Scientist: The target is an Imm53 family immunity protein from Actinoplanes: MVLPDRVADDYFDYLANWYAAQCDDDWEHEFGIRLQTLDNPGWNLQIDLVGTELEGQVLGMTRRDLEGGGWIVVAADGALFEVSCDPMSLRLAIHEFKQLVESD

The starting nanobody, numbered sequentially, is: EVQLVESGGGLVQAGGSLRLSCVASGINIDDHWMAWYRQPPGNERDWVATIRRGNTEYADSVKGRFTVSRDNAKNTLYLQMNSLEPEDTATYYCWDFRNDIWGQGTLVTVSS

The two are predicted to dock like this:
Amino acid sequence: MVLPDRVADDYFDYLANWYAAQCDDDWEHEFGIRLQTLDNPGWNLQIDLVGTELEGQVLGMTRRDLEGGGWIVVAADGALFEVSCDPMSLRLAIHEFKQLVESD
Amino acid sequence: EVQLVESGGGLVQAGGSLRLSCVASGINIDDHWMAWYRQPPGNERDWVATIRRGNTEYADSVKGRFTVSRDNAKNTLYLQMNSLEPEDTATYYCWDFRNDIWGQGTLVTVSS
């Protein structure tokens, strides 16, 4: 019997691999990924899309209430992907980015 | 601490105009997605308009009549409301995407 995988998708590794794929000795000197905590509290994740395959991708701004009192907000304007979320939803925030990447 | 304070609401005749302001303190909103929402009496809060930098988006019910803008020097978001209708009667709230914070609202009443 094969033990269940802990998680089939490692969102931290996904983000790291995507970032590394953008690095070409030029892009990473001006653009990147920024992750910070919020006073609210929560997390804010910003990912630059300029110069990547995602440049020009637009997501209308959305806010969702989550089970257990969580929340997440997501938007992209073609130059920047941004998501903010409650302290326990960072995996979901990265998942939202993964969905944008894979829908392209 | 971060605060948003709306002002400029009031009573106005149908067909009239009002300009709402939302002053932010404790944060710089220069590059934030910001939005206006409204809550009609006895109803759910509805999205009205969104702005980031020069990019704007509007609910169909207000498109062409409302304009969202910002003055970064004053750290202030505006909503210009023209051709007001009784259905625009609501408490108007500004919202900061990044921090998920709301103002306490300003009441707009449009009489027929």

Colleague: All the structures and binding outcomes we discuss are computed, not measured.

Scientist: Say we change D to Y at position 100 in the binder's CDR3, where D100 forms a salt bridge with target R63 and rests against W71. Is the prediction a gain, a loss or no real change?

Colleague: A gain, so Y100 is carried forward. It hydrogen-bonds to target R63, packs against R63, W71 and V73, and makes a backbone hydrogen bond to N40. The ring probably adds buried surface while retaining a polar link.

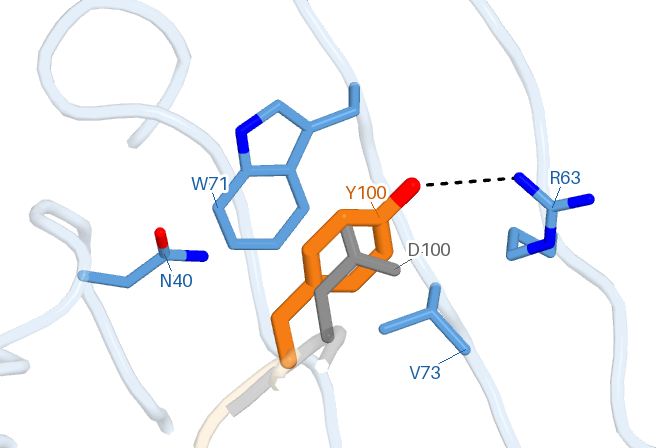
D to Y at position 100 near target N40, R63, W71 and V73, with the old side chain gray, the new one orange and the target blue. The close-ups each come from a single predicted structure, whose polar contacts are dashed; only those that persist from model to model count as bonds in the text.

Scientist: Binder R98 has a salt bridge with target E82, hydrogen-bonds to Q46 and touches N44 and S84. Does R to Y at position 98 improve predicted affinity?

Colleague: No, it drops. Tyrosine reaches target Q36 and L38, but these apparently cannot replace the bonds to E82 and Q46.

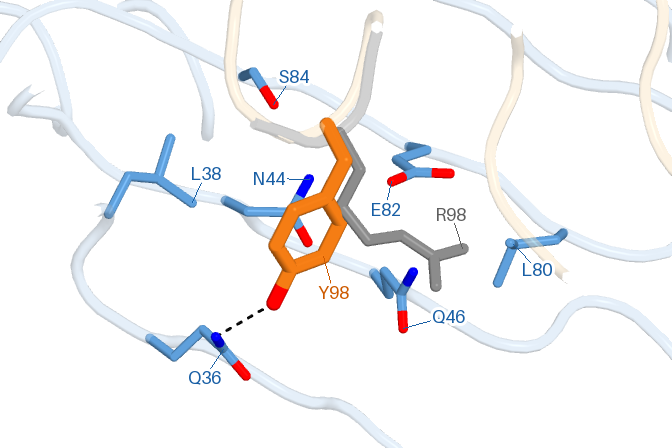
R to Y at position 98, with target Q36, L38, Q46 and E82.

Scientist: Binder F97 lies against target M61, V73, V74, A75, E82 and V83. Classify the modelled effect of F to Y at position 97: enhancing, neutral or detrimental?

Colleague: Detrimental. Only the M61 and V73 contacts survive, and the backbone hydrogen bond to S84 goes. The hydroxyl may fit poorly in this largely nonpolar patch.

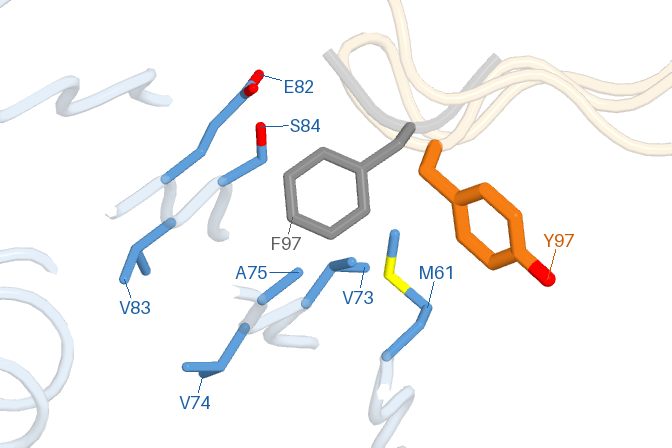
F to Y at position 97, with target M61, V73, A75 and V83.

Scientist: Suppose that same phenylalanine takes another edit, F to Q at position 97. Predicted gain, loss or no real change?

Colleague: A large loss. Glutamine retains target M61, V73 and the S84 bond but leaves the rest of the patch. Burying a polar amide there is probably costly.

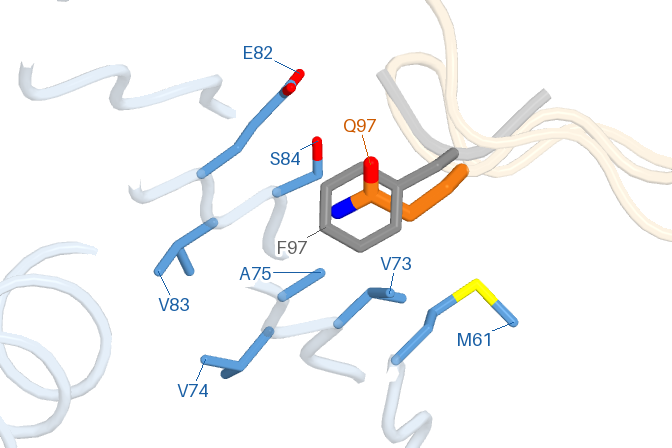
F to Q at position 97, with target M61, V73 and S84.

Scientist: In CDR3, binder W95 packs against target M61, R63 and V73. Is W to Y at position 95 expected to improve affinity?

Colleague: No, predicted affinity falls sharply. No reliable complex emerges, so I can only suggest that the smaller ring covers this surface inadequately.

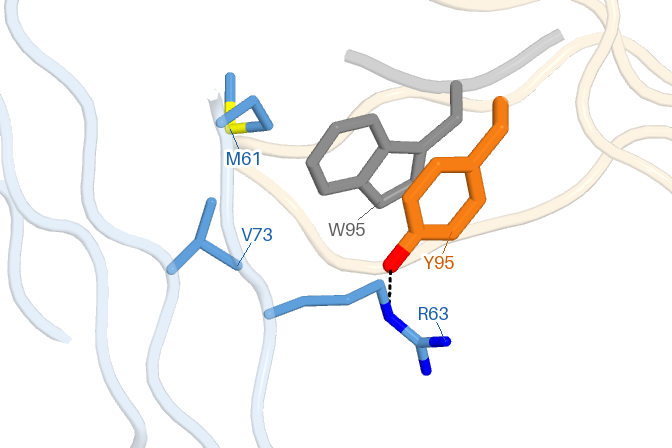
W to Y at position 95, with target M61, R63 and V73.

Scientist: How would you classify W to I at position 95 together with N to S at position 99? Besides that tryptophan's packing, binder N99 grazes target L38 and N40.

Colleague: Strongly detrimental in the prediction, again without a trustworthy arrangement. Losing tryptophan is a plausible cause, but this variant cannot separate the edits.

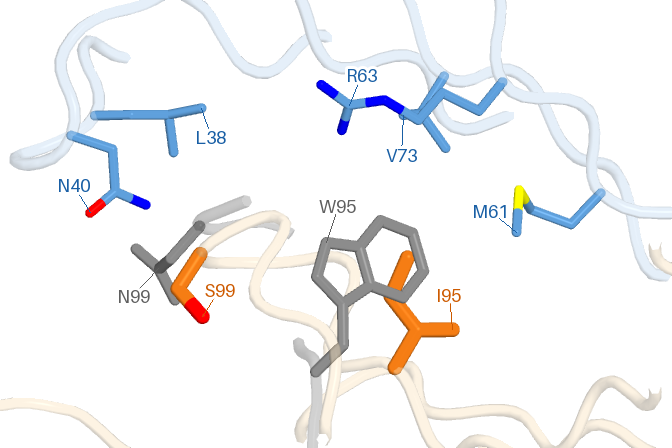
W to I at position 95 and N to S at position 99, with target L38, N40, M61, R63 and V73.

Scientist: Say we combine R to N at position 52, in CDR2, with Y to F at position 100. Binder R52 has a salt bridge with target D77, and Y100 hydrogen-bonds to R63. Gain or loss?

Colleague: A predicted loss. N52 hydrogen-bonds to D77, and binder R53 takes over the salt bridge. F100 keeps the ring packing but lacks the hydroxyl for R63. Either edit could be responsible.

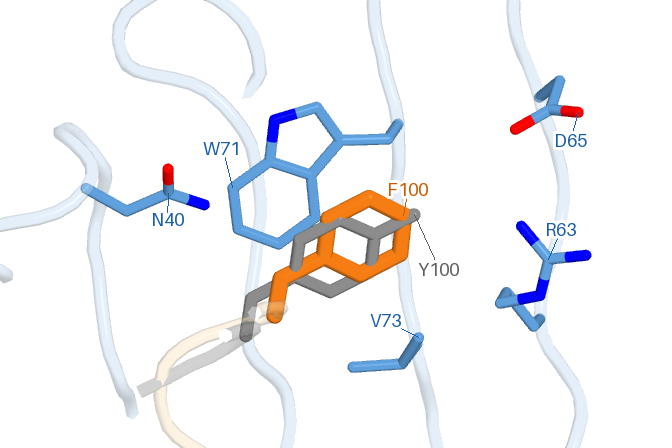
Y to F at position 100, with target N40, R63, W71 and V73.

Scientist: Does R to L at position 98, replacing the binder's partner for target E82 and Q46, improve predicted affinity?

Colleague: No, it drops steeply, and the binder has no dependable placement. As with tyrosine, the missing positive charge is a likely reason.

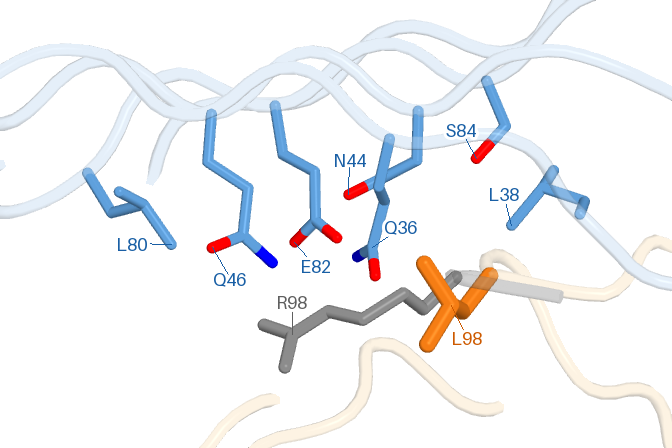
R to L at position 98, with target Q46 and E82.

Scientist: Classify F to V at position 97, where the ring spans the target patch from M61 to V83.

Colleague: Strongly detrimental by prediction, with no convincing complex. Valine is nonpolar, but perhaps too short to fill the space.

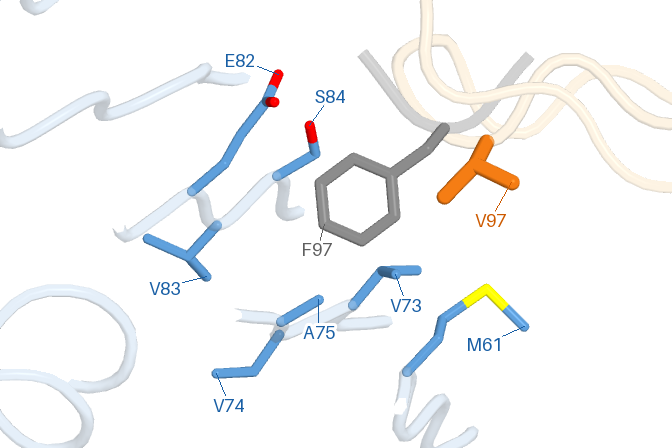
F to V at position 97, with target M61, V73, A75 and V83.

Scientist: Suppose we make Y to L at position 100, replacing the ring against target R63, W71 and V73. Which way does predicted binding move?

Colleague: Far down. Leucine touches target L38, N40, W71 and S84 but leaves R63 and V73, and binder F97 loses its S84 bond. Hydrophobicity alone seems insufficient here.

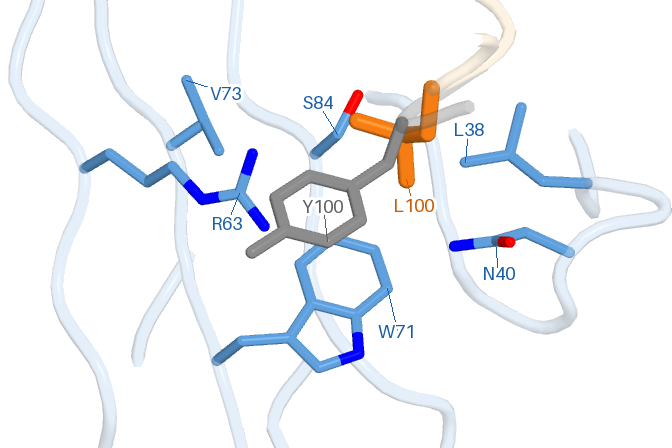
Y to L at position 100, with target L38, N40, R63 and W71.

Scientist: Does F to M at position 97, on the patch around target V73 and A75, improve predicted affinity?

Colleague: Yes, and M97 joins Y100 in the best design so far. It packs against target V73, V74, A75 and E82 and retains the S84 bond. It gains no contacts, so the list doesn't explain the improvement; a long, flexible, nonpolar chain may simply fit more comfortably.

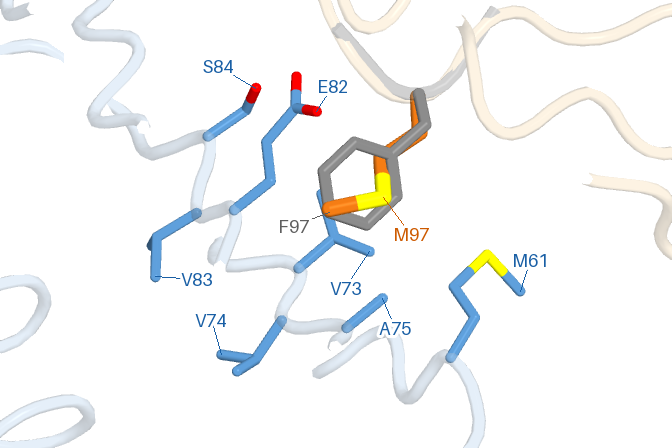
F to M at position 97, with target V73, V74, A75, E82 and S84.

Scientist: Classify W to F at position 33, in CDR1, together with N to Y at position 55, in CDR2. Binder W33 sits against target A75, A76, D77 and E82, while N55 only brushes D77.

Colleague: Enhancing, as modelled, and both edits are kept. F33 adds target M61 and L80, Y55 lies against V58 and D77, and binder E57 now engages G60 and the M61 backbone. Some CDR3 contacts are lost, but CDR1 and CDR2 may seat more closely. Neither edit can take sole credit.

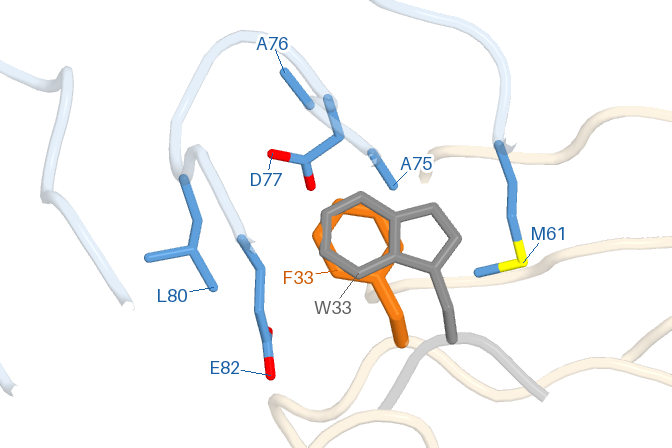
W to F at position 33, with target M61, A75, A76, D77 and L80.

Scientist: Say we pair R to Q at position 52 with Y to V at position 55. Both old residues contact target D77; R52 also touches L80, and Y55 touches V58. Gain, loss or no real change?

Colleague: A large predicted loss. Q52 touches D77 without a salt bridge, V55 makes no lasting contact, and binder F33 loses A76, D77 and L80. This side probably loosens, though each edit's share is unclear.

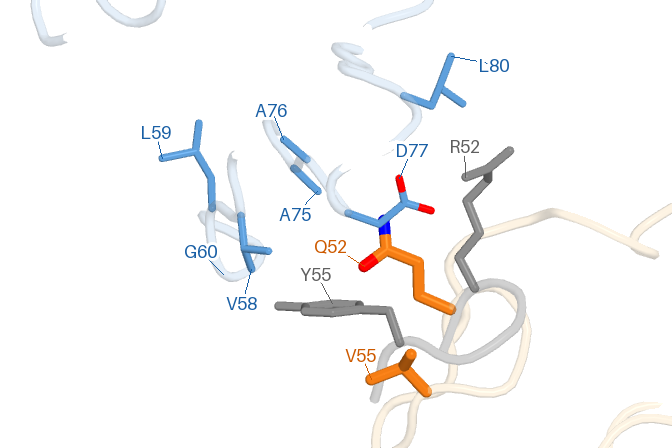
R to Q at position 52 and Y to V at position 55, with target V58, D77 and L80.

Scientist: Would Y to D at position 55 alone, replacing the ring against target V58 and D77, improve affinity?

Colleague: No, it is predicted to fall sharply. Aspartate sits near the equally negative D77, and binder E57 loses its hold on G60 and M61. Repulsion and lost packing probably both contribute.

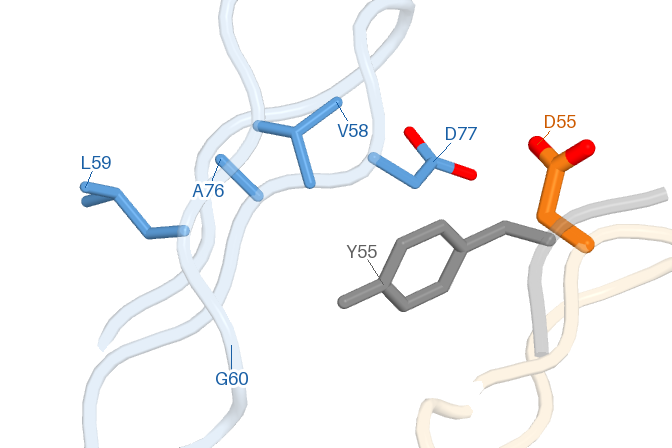
Y to D at position 55, with target V58, G60 and D77.

Scientist: Classify F to M at position 33, whose ring touches target M61, A75, A76, D77, L80 and E82.

Colleague: Strongly detrimental in the model. Methionine keeps only M61 and A75, and binder Y55 loses V58. Unlike position 97, this site seems to need a ring's broad face.

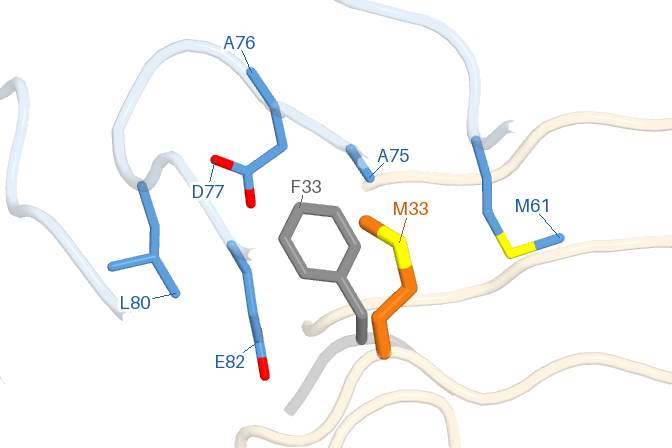
F to M at position 33, with target M61, A75, D77 and L80.

Scientist: Suppose we combine A to E at position 35, in CDR1, with Y to W at position 100. Binder A35 scarcely reaches target M61; Y100 touches N40 and W71 and hydrogen-bonds to R63. Gain or loss?

Colleague: A large predicted loss, with no credible complex. A charge beside M61 or an oversized ring could each be the cause.

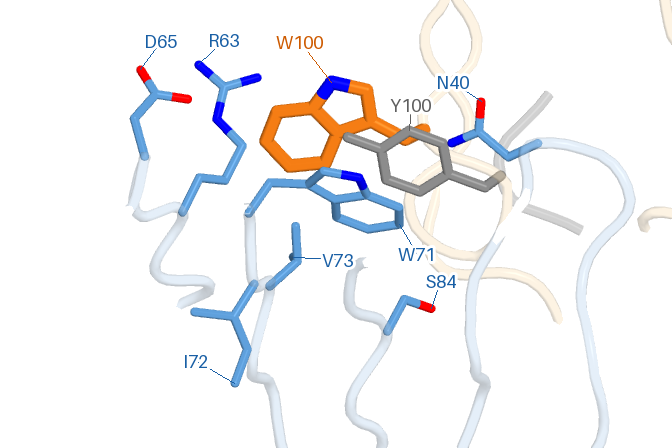
Y to W at position 100, with target N40, R63 and W71.

Scientist: Which design is best overall?

Colleague: The one carrying F33, Y55, M97 and Y100. It is predicted to bind far better than the start, with a confidently modelled interface: EVQLVESGGGLVQAGGSLRLSCVASGINIDDHFMAWYRQPPGNERDWVATIRRGYTEYADSVKGRFTVSRDNAKNTLYLQMNSLEPEDTATYYCWDMRNYIWGQGTLVTVSS

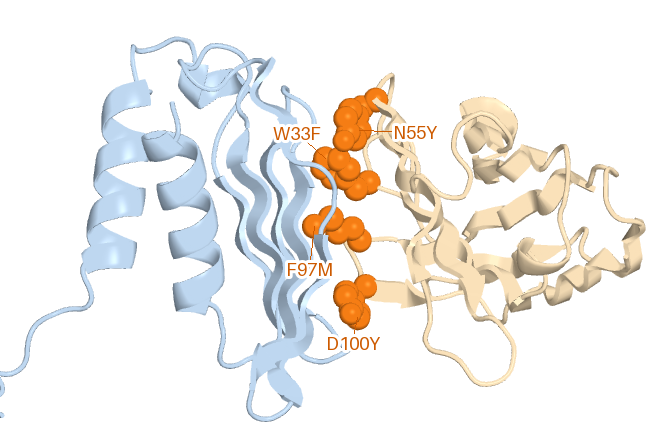
The final complex, with the target pale blue, the binder pale orange and the changed side chains as orange spheres.

Scientist: What does this target want from a binder?

Colleague: The predictions favor nonpolar coverage of the target strands around V73 and A75 and of nearby M61: tryptophan at binder position 95, a long, flexible methionine at 97 and an aromatic ring at 33. Around that, they favor arginine at 98 for target E82 and Q46, and tyrosine at 100 for W71 and R63. Near target D77, they favor tyrosine at 55 and probably arginine at 52, which was only changed alongside other edits. They disfavor polar or short side chains at 97, smaller ones at 95, uncharged ones at 98 and negative charge beside D77.